A binder for this site on the ascorbate-specific IIA component of a gammaproteobacterial phosphotransferase system has to fit a chemically mixed surface. Acidic and basic side chains, several histidines and scattered nonpolar groups lie close together across helices, a strand and a loop, and any polar group that is covered needs a partner to replace the water it loses. All structures and binding outcomes described here are computed, and none comes from an experiment.

Target sequence: MNTLSVLILTRSMAGTEMLSVVRQRLETLNIDCHTLTFNPEASADTVYPHISGRINHIDKGAGVLVLIDSDATHQALFKKLSDELNVICVTGLNDAMIAAIKECDKLTLPQAAERVIQAGLAAIKKY

Starting minibinder, 75 residues: GIKVEEFVKEPDPNADLSDAKIESAFANTNADGKPYVDVEIEAKGKNGREVTFDQFVYAGEKLYDELLALAKAAQ

Folding the sequences together gives this model.
């Protein structure tokens, strides 16, 4: 049985800190979840091998769901990852998206992406 | 064994690297063809919080050969 892996990809330590906060609340996630930071000022050619290398290393055969803080100036990079690897990239990272990972056990990559998107959208509120 | 504090650059002063663990390591090359090991680290911070982060260790840097061997053993 192949399991889904998750990569939290952020421009700084924000993904690392968000994951830490969620784990303290939930104690465990049932899916392999990894973090990676990248330099937003670096060209796509510079960062692509780091990101693709991590994805290939953590993929256990069911693909990788990539949760990204922002797609600002890197839309082409994320499109290239999706085109060349078995990944789905979802931007707009918030902690509700990370918490939803526990609900992705036994989901396919597209199902997990949709579950995470809906959780992230539901968490956005105006007060 | 390999001591995390010996290869981490610019460590977070709130993280306790003395008990940190290597969660994974894998060998890669950058766009210029320069080899490195991507090391994923888990450390305990103040207030008992656990954090994960990565450190690239390039060929020629301290502990590269040891970390490369670790990465190959994990494959």
């Amino acid at each position: 049985m192949n399991t889904l892996s998750v990569l939290i990809l952020t421009r700084s330590m924000a993904g690392t800190e968000m994951l830490s906060v969620v784990r303290q609340r939930l104690e465990t996630l049932n899916i392999d979840c990894h973090t990676l930071t990248f330099n937003p000022e670096a060209s796509a050619d510079t960062v692509y091998p780091h990101i693709s290398g991590r994805i290939n290393h953590i993929d256990k055969g069911a693909g990788v769901l990539v949760l990204i803080d922002s797609d600002a100036t890197h839309q082409a990079l994320f499109k290239k990852l999706s085109d060349e690897l078995n990944v789905i990239c979802v931007t707009g990272l918030n902690d509700a998206m990370i918490a939803a990972i526990k609900e992705c056990d036994k989901l396919t990559l597209p199902q997990a992406a949709e579950r995470v998107i809906q959780a992230g959208l539901a968490a956005i509120k105006k007060y | 064994g390999i001591k995390v504090e010996e290869f981490v650059k610019e460590p977070d002063p709130n993280a306790d690297l003395s008990d940190a663990k290597i969660e994974s390591a894998f060998a890669n090359t950058n766009a210029d063809g320069k080899p490195y090991v991507d090391v994923e680290i888990e450390a305990k911070g103040k207030n008992g919080r656990e954090v994960t982060f990565d450190q690239f260790v390039y060929a020629g840097e301290k502990l590269y050969d040891e970390l490369l061997a670790l990465a190959k053993a994990a494959q």

Substitutions are always in the binder, and each variant is compared with the incumbent, the best design up to that point. Trial 1 makes A15I in a loop, where the alanine has no consistent contact with the target. Predicted binding is weaker. The variant cannot be placed on the target with confidence, so its contacts offer no explanation.

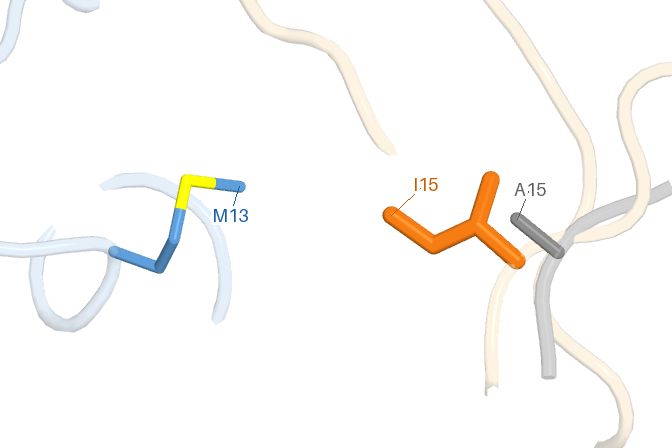
A15I near target M13, with the variant overlaid on the earlier design's pose, the old side chain in gray, the new one in orange and the target in blue. Only one of the repeated predictions is pictured each time, with dashes for its possible hydrogen bonds; only those that persist from model to model count as bonds in the text.

Trial 2 tests F26E in the first strand, where the phenylalanine rests against G53, R54 and H57 of a target helix. The substitution is expected to hurt, and no reliable bound arrangement emerges. Although glutamate could in principle pair with the arginine, it probably cannot replace the broad nonpolar face of the ring.

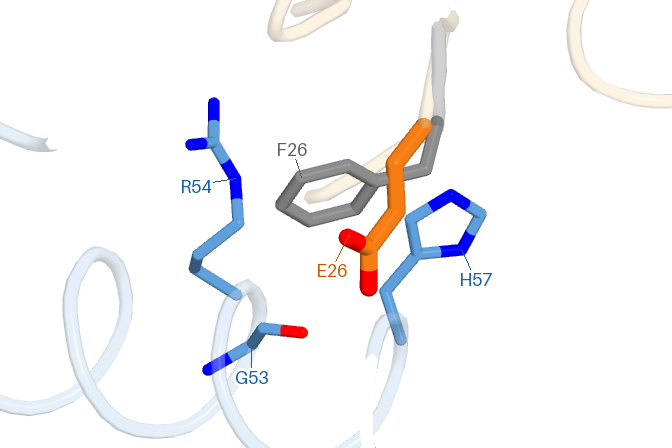
F26E, overlaid on the earlier design's pose, with target G53, R54 and H57.

Trial 3 combines R49L+D54Y in the third strand. Binder R49 forms a salt bridge with target E17 and lies against Q24, while binder D54 only grazes target T35, L36, T37 and R54. The pair is predicted to impair binding, and the placement of the binder becomes uncertain. Loss of the salt bridge and crowding by the tyrosine are both plausible causes that this trial cannot separate.

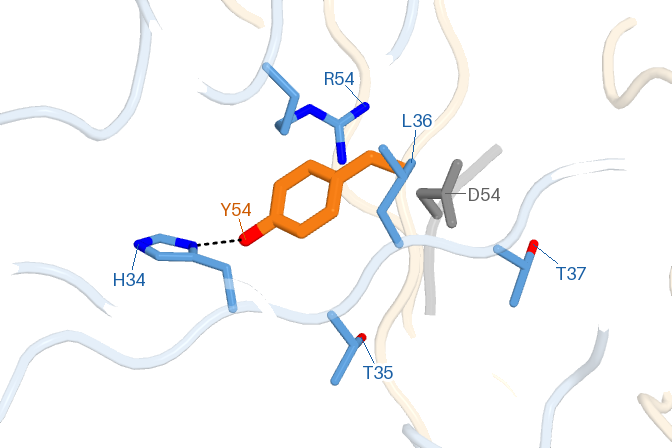
D54Y with target H34, T35, L36, T37 and R54.

In trial 4, D38E lengthens a second-strand aspartate that forms a salt bridge with target R54. Predicted binding is weaker, with no dependable model of the complex. Because the charge is unchanged, the reach of the side chain appears to matter.

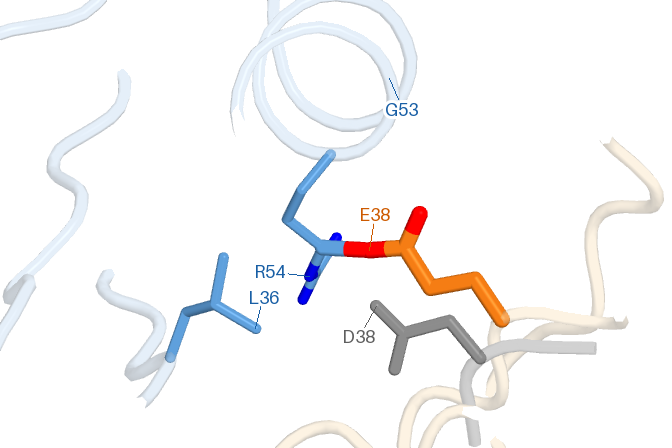
D38E with target L36, G53 and R54.

Trial 5 introduces N28H in the first strand, replacing an amide that hydrogen bonds to the backbone of target P49. This is expected to hurt. The bound geometry is unresolved, but a larger, rigid imidazole may fit poorly so close to the target's main chain.

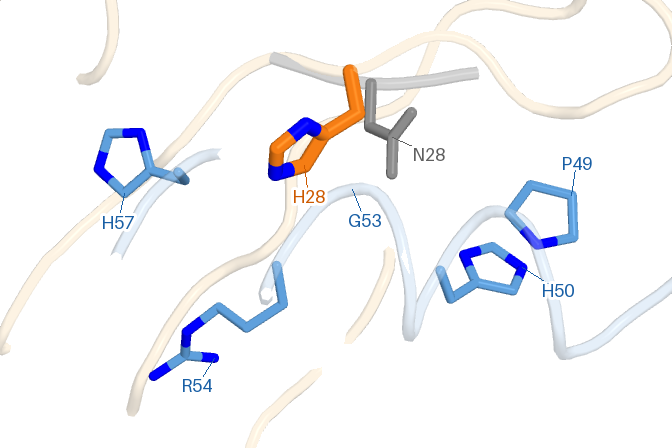
N28H with target P49, H50, G53, R54 and H57.

Trial 6 applies S24D+G45L, still to the starting design. Binder S24, in the first strand, makes only marginal contact with target H57, and binder G45, in the second, has no regular partner. Predicted binding is much stronger, and this variant becomes the incumbent. D24 now lies against target H57 and hydrogen bonds to it, L45 brushes target E17, and binder R49 gains contact with target V21. A carboxylate is a good acceptor for a histidine NH, which makes D24 a plausible contributor, but neither substitution is tested alone.

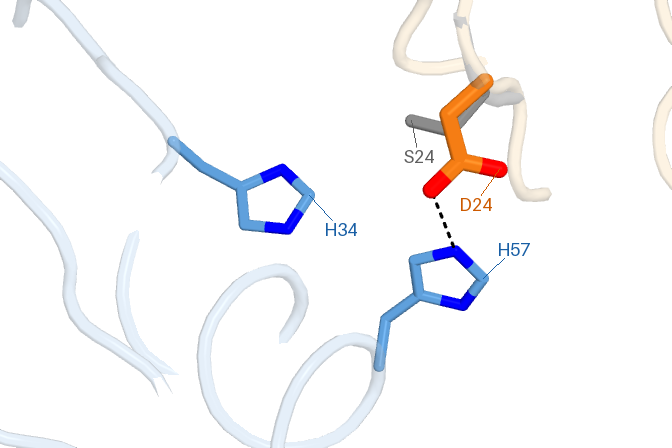
S24D with target H34 and H57.

Trial 7 makes F26N, exchanging the ring that covers target G53, R54 and H57 for a small amide. The change is predicted to impair binding. N26 contacts and hydrogen bonds to H57 but leaves the other two residues, and binder N28 loses its bond to the target P49 backbone. Elsewhere, binder E40 meets target R54, and binder D54 and Y58 hydrogen bond to target T37 and H50, respectively. These additions apparently do not make up for what is lost.

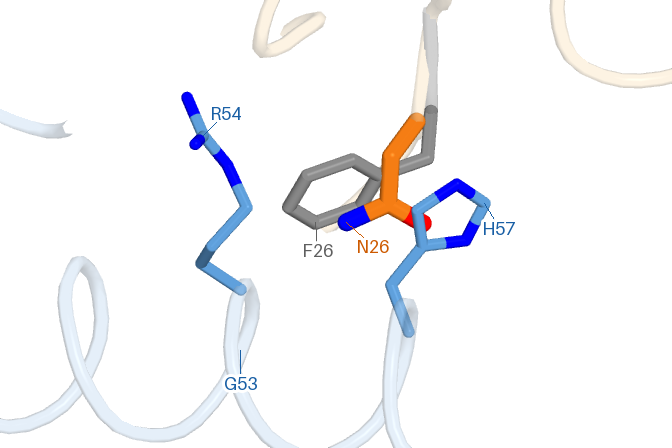
F26N with target G53, R54 and H57.

Trial 8, F26Y+L45A, alters the same ring along with the leucine that lightly touches target E17. Predicted binding is much weaker. Y26 keeps the contacts with target G53, R54 and H57 and adds a hydrogen bond to the R54 backbone, whereas A45 has no persistent contact. The contacts do not account for so large a loss. It could reflect the cost of burying a hydroxyl, the removal of the leucine, or both.

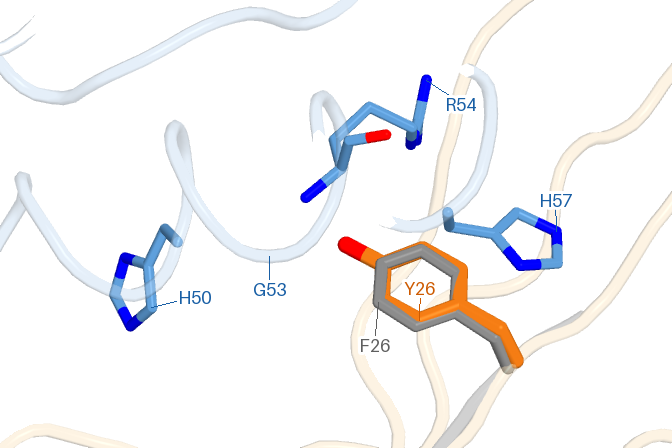
F26Y with target H50, G53, R54 and H57.

Trial 9 tests F26L, which keeps a nonpolar side chain opposite target G53, R54 and H57. It is expected to hurt considerably, and the variant has no well-defined position on the target. Hydrophobicity alone seems insufficient here, perhaps because a branched side chain cannot cover the helix as a flat ring does.

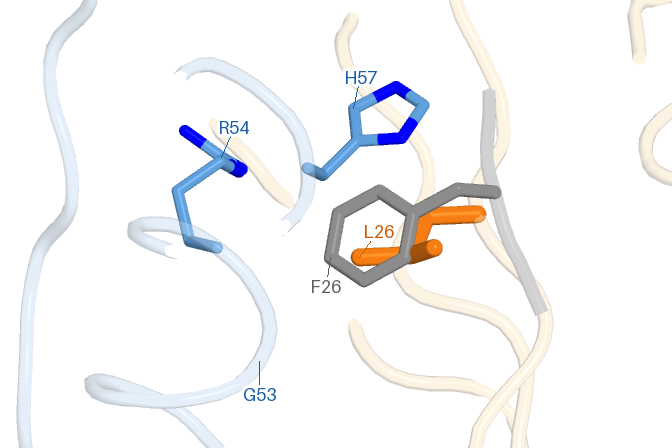
F26L with target G53, R54 and H57.

In trial 10, Y36H+F53M replaces two other binder aromatics: Y36, in the second strand, lies against target H50, and F53, in the third, against target M13. Together they are predicted to impair binding greatly. H36 retains only a glancing contact with H50, while M53 still meets M13, and binder Y58 gains a hydrogen bond to target H50. Either replacement may bury less surface than the original ring, and their shares of the loss are unknown.

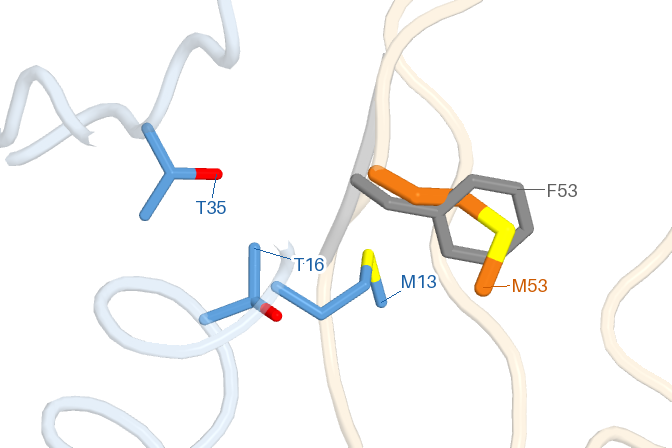
F53M with target M13, T16 and T35.

Trial 11 makes F26L+F56P. Binder F26 covers target G53, R54 and H57, and binder F56, in the third strand, sits against target L36 and H50. Predicted binding is far weaker. L26 reaches G53 and H57 but not R54, and P56 leaves L36 and scarcely meets H50, although binder Y36 now hydrogen bonds to that histidine. Proline lacks a backbone NH and may distort the strand, but F26L alone already carries a large penalty, so the cost of F56P is undetermined.

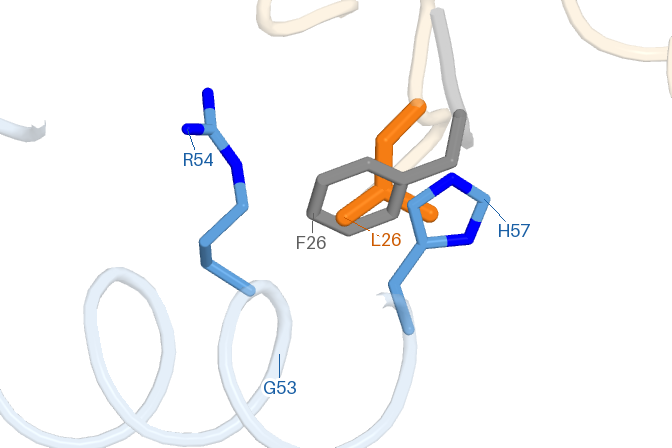
F26L in the double variant, with target G53, R54 and H57.

Trial 12 makes A15I in the design carrying S24D+G45L, where the loop alanine still has no stable target contact. The substitution is predicted to improve binding and is carried forward. I15 just reaches target M13. Binder Y36 gains a hydrogen bond to the target P49 backbone, binder Y58 gains one to target H50, and binder L45 settles against target E17. The isoleucine's own contact is so light that the benefit may be partly indirect. The contrast with trial 1 suggests that its value depends on the rest of the interface.

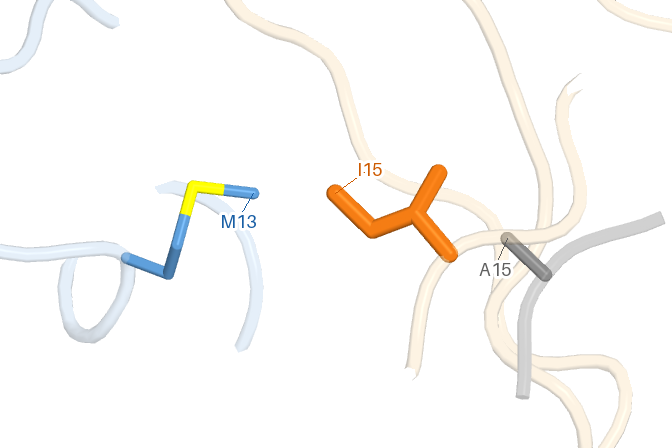
A15I with target M13.

Trial 13 applies D38E to this new incumbent, in which the aspartate only skims target H50 and R54. Predicted binding is much weaker. E38 nevertheless lies against target R54 and forms a salt bridge with it, and binder R49, T52 and F56 gain contacts with target S20, T35 and L36, respectively. Against this, binder N28 loses its hydrogen bond to the target P49 backbone, and binder L45 and R49 no longer pack against target E17. The longer side chain may shift the binder at the expense of other contacts, a reading consistent with trial 4.

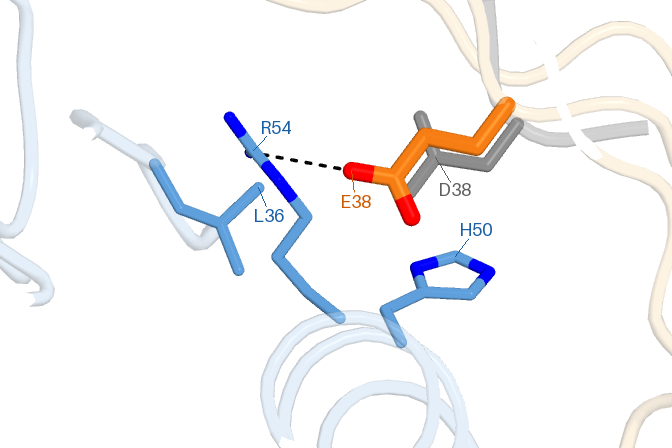
D38E with target L36, H50 and R54.

In trial 14, F26S puts a small hydroxyl-bearing side chain in place of the ring on target G53, R54 and H57. This is expected to hurt badly. No trustworthy complex is obtained, and serine is presumably too short to cover this stretch of helix.

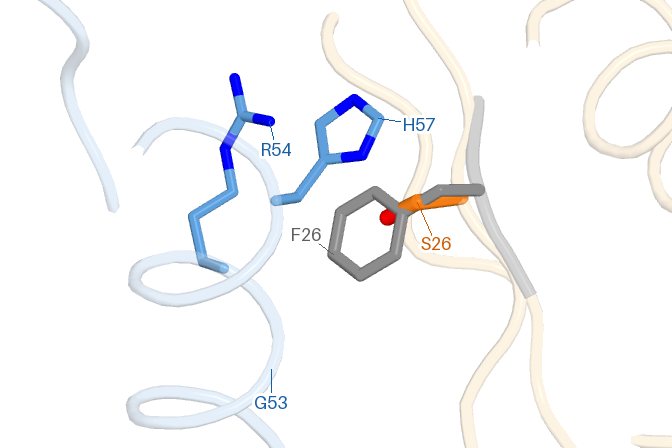
F26S with target G53, R54 and H57.

Trial 15 tests D24Y+R49Q. Binder D24 touches and hydrogen bonds to target H57, while binder R49 runs along target E17, S20 and V21 and forms a salt bridge with E17. Predicted binding is far weaker, and the new side chains cannot be located reliably on the target. Glutamine cannot form the ion pair, and tyrosine replaces a compact acceptor with a bulky ring, so either could be responsible.

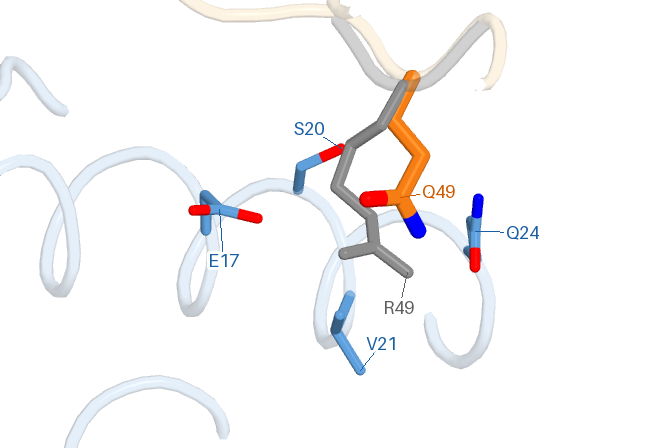
R49Q, overlaid on the earlier design's pose, with target E17, S20, V21 and Q24.

Trial 16 makes F26L with I15 now present, again replacing the ring that spans target G53, R54 and H57. It is predicted to impair binding severely. As in trial 11, leucine meets G53 and H57 but misses R54. The hydrogen bond from binder Y36 moves from the target P49 backbone to H50, binder T52 gains a backbone hydrogen bond to target T35, and binder L45 and R49 lose their packing against target E17. Incomplete coverage of the helix is a likely cause, since an aromatic face suits an arginine neighbor in a way that leucine cannot reproduce.

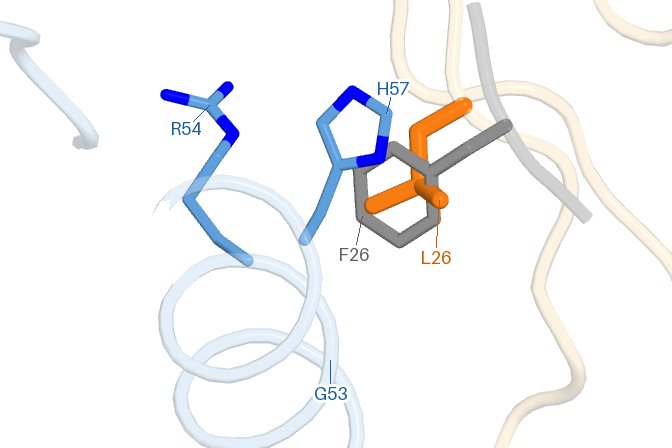
F26L in the design carrying I15, with target G53, R54 and H57.

Trial 17 introduces N28S, shortening the side chain that hydrogen bonds to the target P49 backbone. Predicted binding is essentially unchanged, and the incumbent is retained. S28 lightly touches target G53, binder N30 comes to rest on target P49, and binder D24 loses its packing against target H57. The asparagine's hydrogen bond thus seems dispensable, perhaps because N30 compensates. Taken with trial 5, on a different background, this suggests that the position accepts a smaller side chain more readily than a larger one.

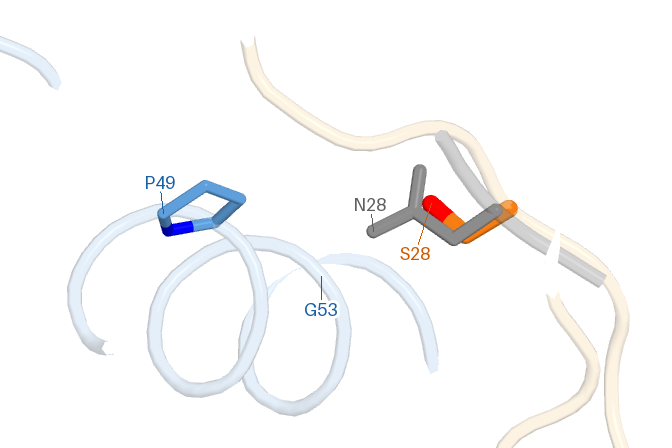
N28S with target P49 and G53.

Trial 18 makes A31I in a loop, where the alanine is at the limit of contact with target D45 and P49. The substitution is expected to help and is kept. I31 rests on target T46, binder E40 gains packing against target H34, and binder R49 hydrogen bonds to target S20 and contacts Q24. Binder Y36 gives up its bond to the target P49 backbone, and binder L45 and R49 their packing against target E17. The larger nonpolar side chain probably fills space beside the threonine that alanine leaves open, though the other adjustments may contribute.

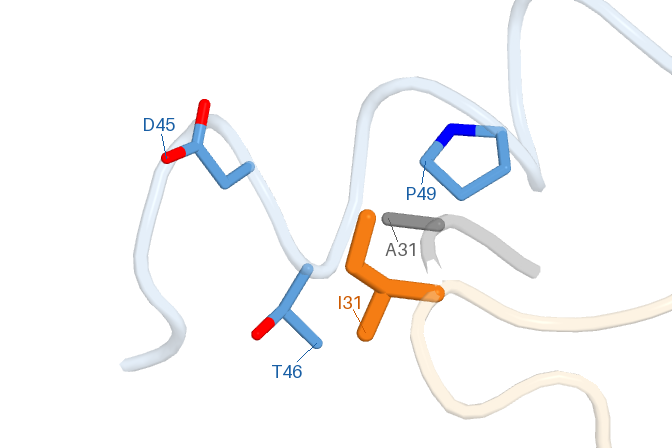
A31I with target D45, T46 and P49.

The best design overall is that of trial 18, which carries A15I+S24D+A31I+G45L. Its predicted binding is much stronger than that of the starting design, and its interface is modelled with confidence.

Final sequence: GIKVEEFVKEPDPNIDLSDAKIEDAFANTNIDGKPYVDVEIEAKLKNGREVTFDQFVYAGEKLYDELLALAKAAQ

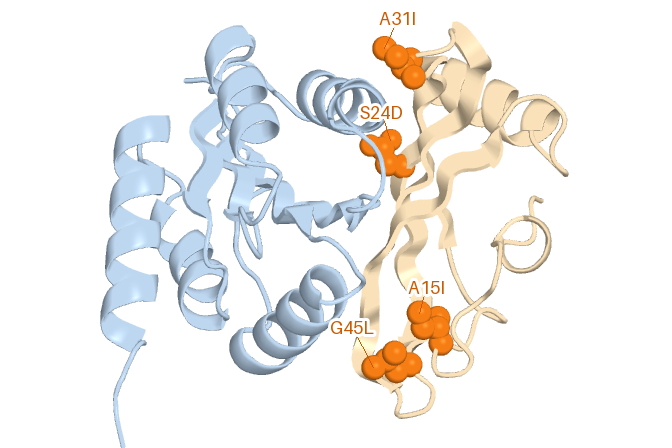
The whole final complex, with the target in pale blue, the binder in pale orange and the side chains that differ from the start as orange spheres.

The predictions favor a binder whose strands present aromatic rings flanked by well-placed polar groups. The clearest preference is for phenylalanine at binder position 26, over target G53, R54 and H57. Glutamate, asparagine, serine and leucine each weaken predicted binding there, and tyrosine fares poorly in its only trial, alongside L45A. Nearby, the favored design has aspartate at 24 for target H57, aspartate rather than glutamate at 38 for target R54, and a small polar residue at 28, where serine does about as well as asparagine.

The modelled interface also places binder Y36 and F56 against target H50, binder F53 against target M13, and binder R49 in a salt bridge with target E17, although these positions, like D24 and L45, are varied only in pairs. Binder E40 pairs with target H34 and R54, and the backbone of binder E50 and T52 hydrogen bonds to target S20, T16 and T35, but no trial alters these residues. In the loops, isoleucine is favored at 31 and, once S24D+G45L is present, at 15. The predictions argue against shrinking the ring at 26, enlarging the side chains at 28 or 38, and accepting a substitution merely because it adds a hydrogen bond or salt bridge.